Biochemist: An arginine on this putative hemolysin from Burkholderiales meets acidic side chains from two helices of a 74-residue minibinder.

The target is MVTNSDALGVSANALNRPRPVPVGIKKSVNRTEYWPFTLRLASGAQDMAKVLEIRHSAYARHLPEALSASLRQPEAMDSAAGVVMLLAESKLDGSPMGTMRIQTNRAQALALEQSVQLPQWMQGLPLAEATRLGVSLEGSARLVKVALFKAYYLYCLQAGIRYMVITARAPLDRQYERMLFQDVYPHLGYIPLSHVFNLPHRVLYLDVQNVREQWEEVGHPMLDFMCNTRHPDLQL

The starting binder is SSSEAARNLVNFLIQFDNVLGGDFSEEDADRFDDEFLEKYGKNFDMEDPESIQKFIQLLDKYIDELYEEYERRR

Predicted structure:
Amino acid sequence: MVTNSDALGVSANALNRPRPVPVGIKKSVNRTEYWPFTLRLASGAQDMAKVLEIRHSAYARHLPEALSASLRQPEAMDSAAGVVMLLAESKLDGSPMGTMRIQTNRAQALALEQSVQLPQWMQGLPLAEATRLGVSLEGSARLVKVALFKAYYLYCLQAGIRYMVITARAPLDRQYERMLFQDVYPHLGYIPLSHVFNLPHRVLYLDVQNVREQWEEVGHPMLDFMCNTRHPDLQL
Amino acid sequence: SSSEAARNLVNFLIQFDNVLGGDFSEEDADRFDDEFLEKYGKNFDMEDPESIQKFIQLLDKYIDELYEEYERRR
């Protein structure tokens, strides 16, 4: 941060040891940015077909056919009460670019509870769990991924969710830690979970009500994208 | 404003890549300025979906190529 324009870089950033970035004084809370895709809640059979296409394609790259083949078809959870799907679609040709499934616990217990009991500090609170994250490698994969996280965060904020949960295999779990997700079960490590193929996952959470302040405190690089940028292509 | 928007997007995605576990050096950051933005930043149209998609695809590819080069040097 030896440049005259960037006083932020520096010391409090636990996850970001960045190159100095020249930054003028931030003056706008109305910054607007556009994506080459739209991101919205899936509705109806046509949207669901796109969800299944990108979900299967993404999982087939990393799982054997024996585990991924069933993802060509809807799962019972996809139509369960309290469940929505995010769908990112190309503005250029309408092809699916990304998806995520979000369940709240308002209608029924979270899917992860089939395998583990929630800790006492989560019981009785409004919770959400994300699963079935899929991103196309043929497009803007990094941008689609962070856009899906923004959509999940804003969905939870609008729904009054206290903790948003995600289940992650290594090494993806470390990425969530760097976004300030924390272990739900710090003493258990990786747990086989039935709703994600009985594969070992960490269960991670973000405190939806407090994370903006946490990002501000450490000068997190995600803060402006998540909280201070308007993305009209995101419609919840 | 086009060049500013291009720089902002590159800076964000580099920082997001570092969040994902990336480890770009200061030399690597200078390459984004001197190579990528010099070549592609001037024609970036932040309101045109085709321009945005081409820019991001090129950036994702450039990031991946830097990591491949980095791995060969380790």

How do they fit together?

Structural biologist: Every structure and binding effect here is computed, and none is measured. That arginine, target R142, forms salt bridges with binder D17, D60 and D64. The binder's first helix sets F12 and F16 against target V146, while its third runs past target P36, L92 and L143.

Biochemist: The first trial changes the binder's F to L at position 12, S to G at 25 and E to Q at 50. What happens?

Structural biologist: Predicted binding is far weaker, with no reliable placement of the binder. F12 rests against target V146 and F225, whereas S25 and E50 make little or no contact. Losing the ring may be responsible, but the mutations aren't separated.

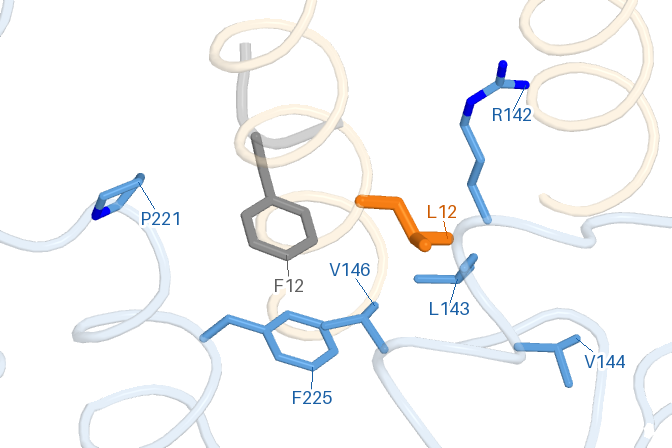
F to L at position 12, overlaid on the earlier pose near target V146 and F225, with the old side chain gray, the new orange and target residues blue. These views use one predicted model apiece and draw its polar contacts as dashes; a bond that most other predictions lack is treated as absent in the text.

Biochemist: What about D to E at position 60?

Structural biologist: It is predicted to destabilize the complex greatly, so the starting design stays. D60 pairs with target R142 and hydrogen-bonds to the A141 backbone. The longer glutamate yields no dependable structure here, so contacts can't explain the loss.

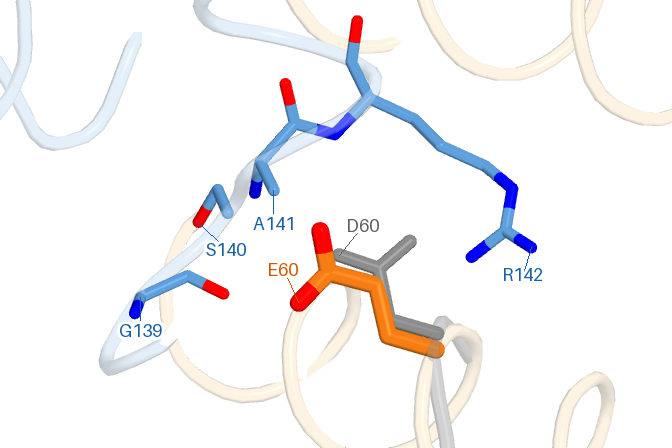
D to E at position 60, overlaid on the earlier pose beside target A141 and R142.

Biochemist: And Q to L at position 53?

Structural biologist: Predicted affinity is much higher, making this the best design so far. Both side chains lie against target P36 and L92, a nonpolar patch that probably suits leucine better than an amide. The binder also shifts: its N8 reaches target R31 and E33, and its F12 meets P221, while its F16 leaves R142 and its N18 loses a backbone hydrogen bond to R178.

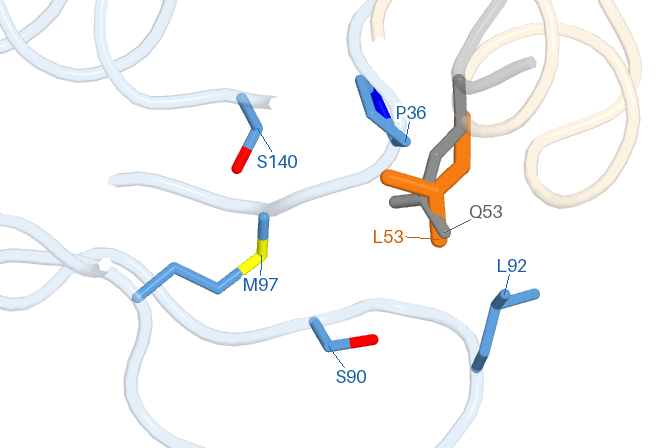
Q to L at position 53, with target P36 and L92.

Biochemist: With L53 in place, what does D to E at position 60 do?

Structural biologist: Predicted binding is about the same, and D60 stays. In a shifted pose, glutamate keeps the salt bridge to target R142 and bonds to the backbone of A141, R142 and L143, where aspartate uses S140 and A141. Tolerance for the extra length apparently depends on the surrounding interface.

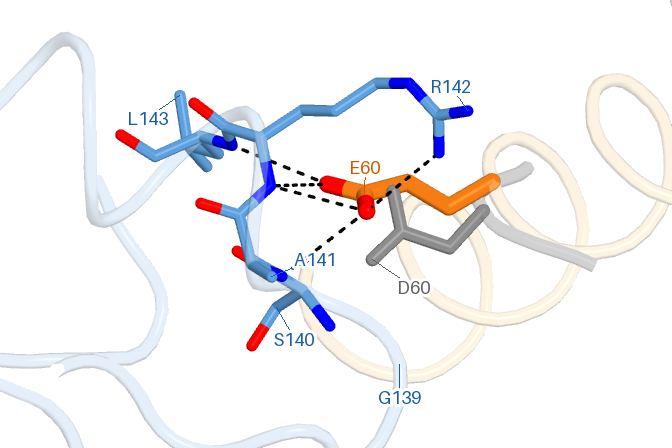
D to E at position 60, with target G139 through L143.

Biochemist: How does A to S at position 5 fare?

Structural biologist: It is computed to be neutral and isn't kept. Alanine only grazes target E33, while serine hydrogen-bonds to it, perhaps merely replacing a bond to water. Binder F12 also loses contact with target P221.

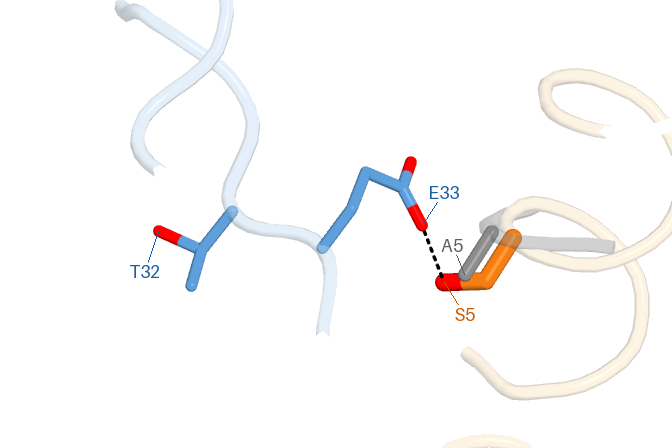
A to S at position 5, with target T32 and E33.

Biochemist: What comes of E to V at position 47, L to W at 53 and D to E at 64?

Structural biologist: Together they are computed to be highly unfavorable, leaving the binding mode uncertain. Beforehand, binder E47 touches target Y34, L53 sits against P36 and L92, and D64 pairs with R142. Tryptophan may be too bulky, though any of the three could contribute.

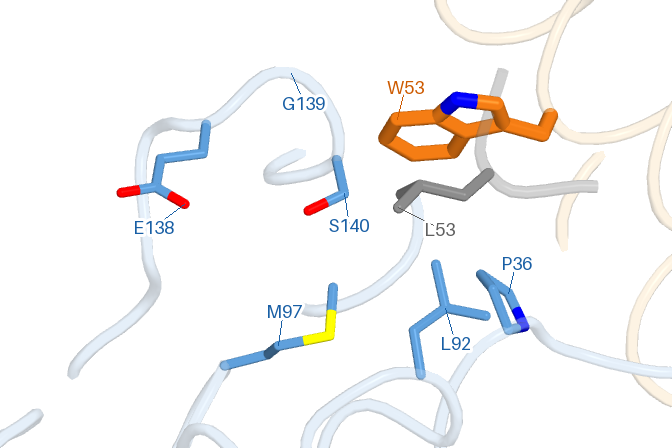
L to W at position 53, overlaid on the earlier pose near target P36 and L92.

Biochemist: Then L to K at position 20, Q to F at 57 and I to V at 63?

Structural biologist: Predicted affinity is far lower, and no trustworthy pose emerges. Binder L20 contacts target Q175 and R178, Q57 hydrogen-bonds to the E138 backbone, and I63 leans on R142. Phenylalanine cannot make glutamine's bond, and lysine might repel R178, but neither is tested alone.

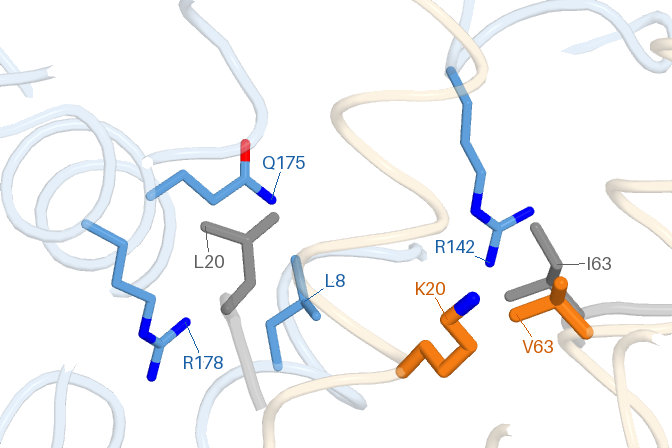
L to K at position 20 and I to V at 63, overlaid on the earlier pose near target R142, Q175 and R178.

Biochemist: What about D to Y at position 60?

Structural biologist: Predicted binding is weaker, so aspartate remains. Tyrosine touches target R142 and bonds to the L143 backbone, but gives up the salt bridge and the bonds to S140 and A141. Binder Q57 also loses its bond to target E138. A large neutral ring seems a poor replacement for an acid here.

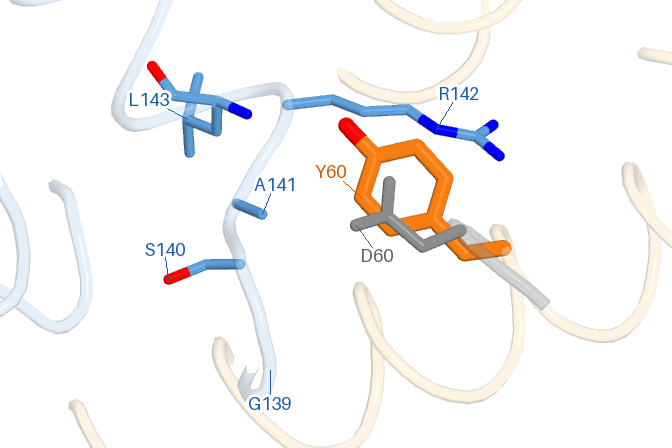
D to Y at position 60, with target G139 through L143.

Biochemist: Suppose we combine V to E at position 19, G to N at 21 and D to E at 60?

Structural biologist: That is predicted to stabilize the complex, and all three enter the best design so far. The pose shifts. Binder E19 keeps valine's contact with target P221 and gains a backbone hydrogen bond to R178 as binder L20 loses one. N21 hydrogen-bonds to target Q175, where glycine only skims R178. E60 again engages target A141 through L143. Since that mutation alone is neutral, the gain plausibly involves the other two or the combination.

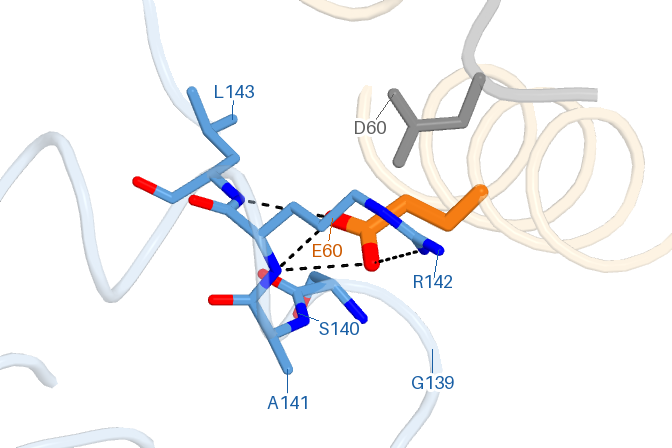
D to E at position 60, with target G139 through L143.

Biochemist: And Y to D at position 67?

Structural biologist: Predicted affinity hardly moves, so tyrosine stays. Aspartate turns a glancing contact with target R142 into a salt bridge, but that arginine already has acidic partners, and another may add little.

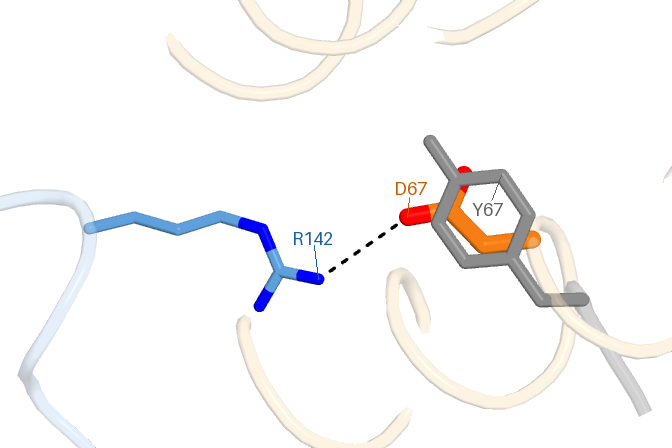
Y to D at position 67, with target R142.

Biochemist: How about F to K at position 16, E to D at 60 and D to E at 64?

Structural biologist: This trial is predicted to destabilize the complex severely, with no convincing placement. F16 nestles among target V146, M179, H220 and M222, where burying a charge is probably costly. Both original acids pair with target R142. Aspartate at 60 is tolerated earlier, so I suspect the lysine, without excluding E64.

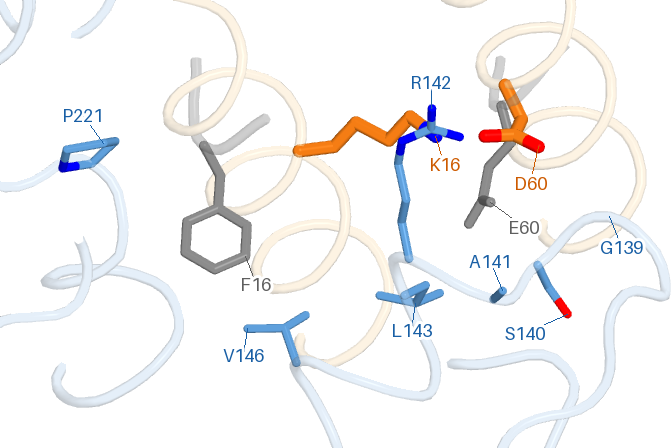
E to D at position 60 and F to K at 16, overlaid on the earlier pose near target R142, V146 and P221.

Biochemist: What does E to K at position 50 do?

Structural biologist: The reversal is computed to be neutral and isn't adopted. Either side chain rests on target L92, suggesting that this contact depends little on charge.

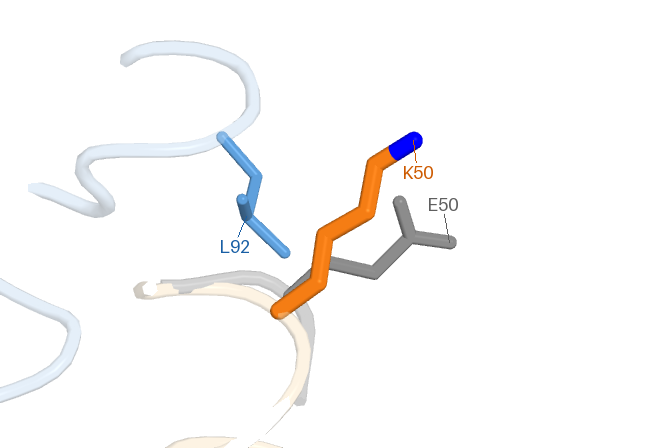
E to K at position 50, with target L92.

Biochemist: And Q to H at position 57, E to A at 60 and D to V at 64?

Structural biologist: Predicted binding is much weaker, and the new contacts can't be assigned. The mutations remove two acids paired with target R142 and replace the glutamine bonded to the E138 backbone. Dismantling that polar network is the likely cause.

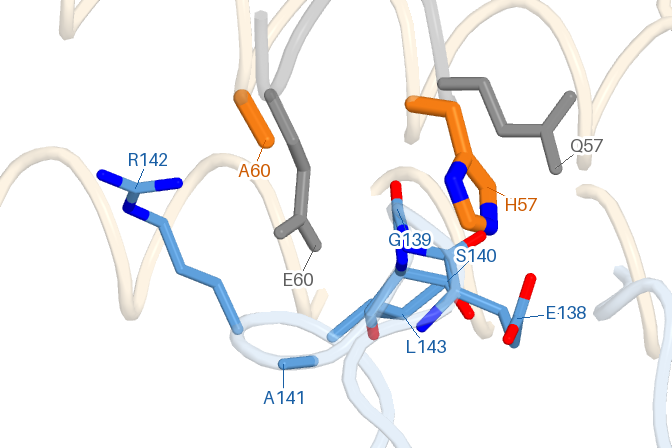
E to A at position 60 and Q to H at 57, overlaid on the earlier pose beside target E138 through L143.

Biochemist: What follows from Q to N at position 15, F to Y at 32 and I to L at 56?

Structural biologist: Predicted affinity is essentially unchanged, and none is retained. Position 15 still only brushes target P221, and 32 makes no lasting contact. Leucine keeps isoleucine's contacts with target P36, S140 and L143. Binder E60 loses hydrogen bonds, while Q57 gains a backbone bond to target G139, possibly compensating.

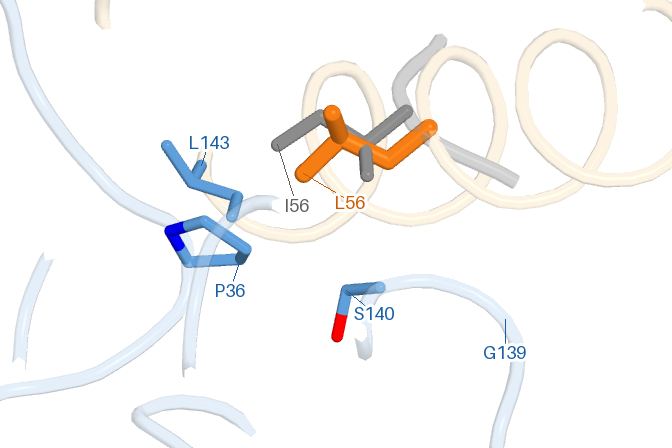
I to L at position 56, with target P36, S140 and L143.

Biochemist: What about A to S at position 5 on the current design?

Structural biologist: It again leaves predicted binding level, so alanine stays. The hydroxyl turns a marginal contact with target E33 into a hydrogen bond, without evident benefit.

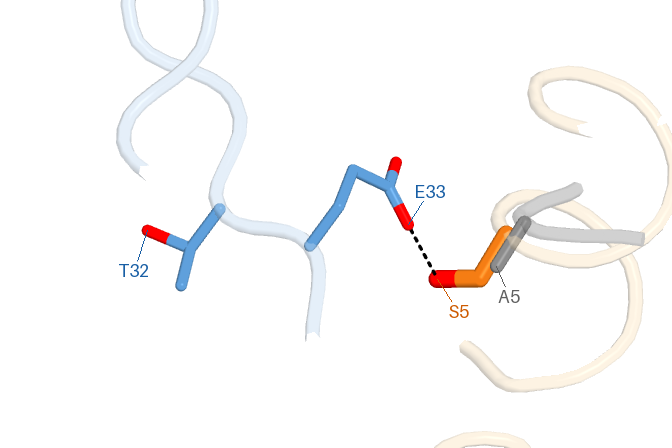
A to S at position 5, with target T32 and E33.

Biochemist: And F to M at position 16?

Structural biologist: Predicted affinity is similar, and phenylalanine remains. Methionine keeps target H220 and M222, loses V146 and M179, and picks up P221. A flexible nonpolar chain can apparently stand in for the ring.

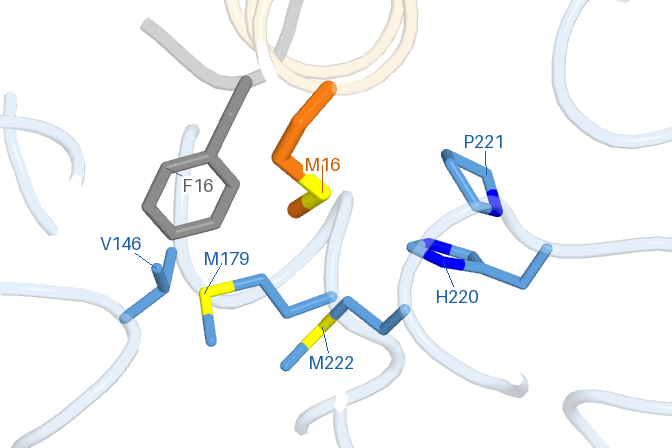
F to M at position 16, with target V146, M179 and H220 through M222.

Biochemist: How does D to E at position 34 fare?

Structural biologist: It is computed to make no appreciable difference and isn't kept. On the binder's second helix, neither acid holds a contact with the target.

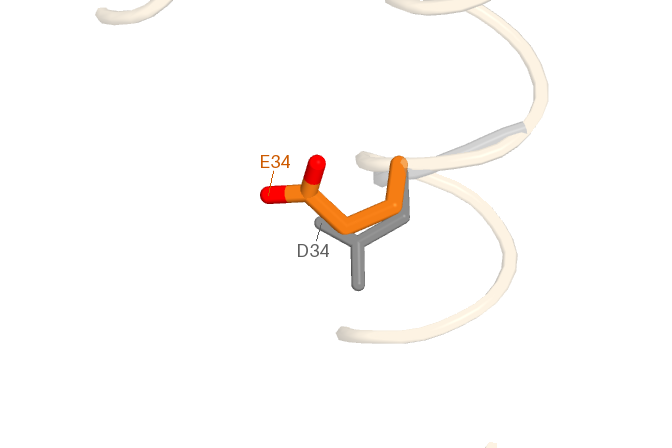
D to E at position 34, with no target residue near enough to draw.

Biochemist: Which design is best overall?

Structural biologist: The one carrying L53, E19, N21 and E60, with a confidently modelled interface and far stronger predicted binding than the start.

Its sequence is SSSEAARNLVNFLIQFDNELNGDFSEEDADRFDDEFLEKYGKNFDMEDPESILKFIQLLEKYIDELYEEYERRR

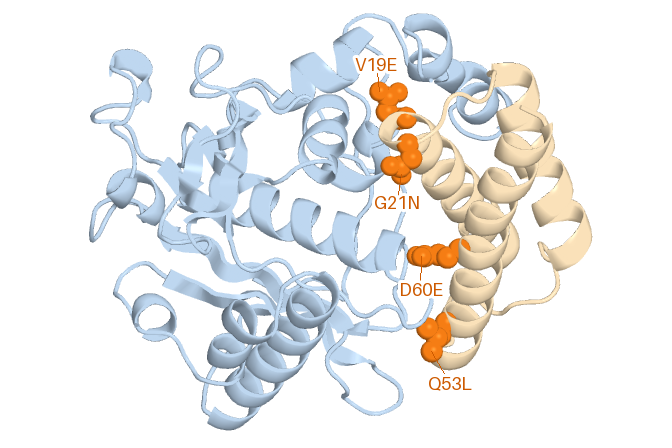
The final complex, with the target pale blue, the binder pale orange and mutated side chains as orange spheres.

Biochemist: So what does this target want from a binder?

Structural biologist: The predictions favor nonpolar packing alongside an acidic network. Leucine at binder position 53, against target P36 and L92, is the clearest single gain, with I52 and I56 packing nearby. On the first helix, they favor keeping F12 and a large nonpolar residue at 16, phenylalanine or methionine, facing target M222.

Around target R142, they favor keeping binder acids at 17, 60 and 64, with Q57 bonding to the nearby target backbone. Binder E19 and N21, near target R178 and Q175, are supported as a set with E60.

They argue against tyrosine at 60 and, less certainly because those mutations come in groups, against shrinking F12, charging position 16, putting tryptophan at 53 or stripping away the acids. Extra polar contacts from positions 5 and 67 bring no predicted gain.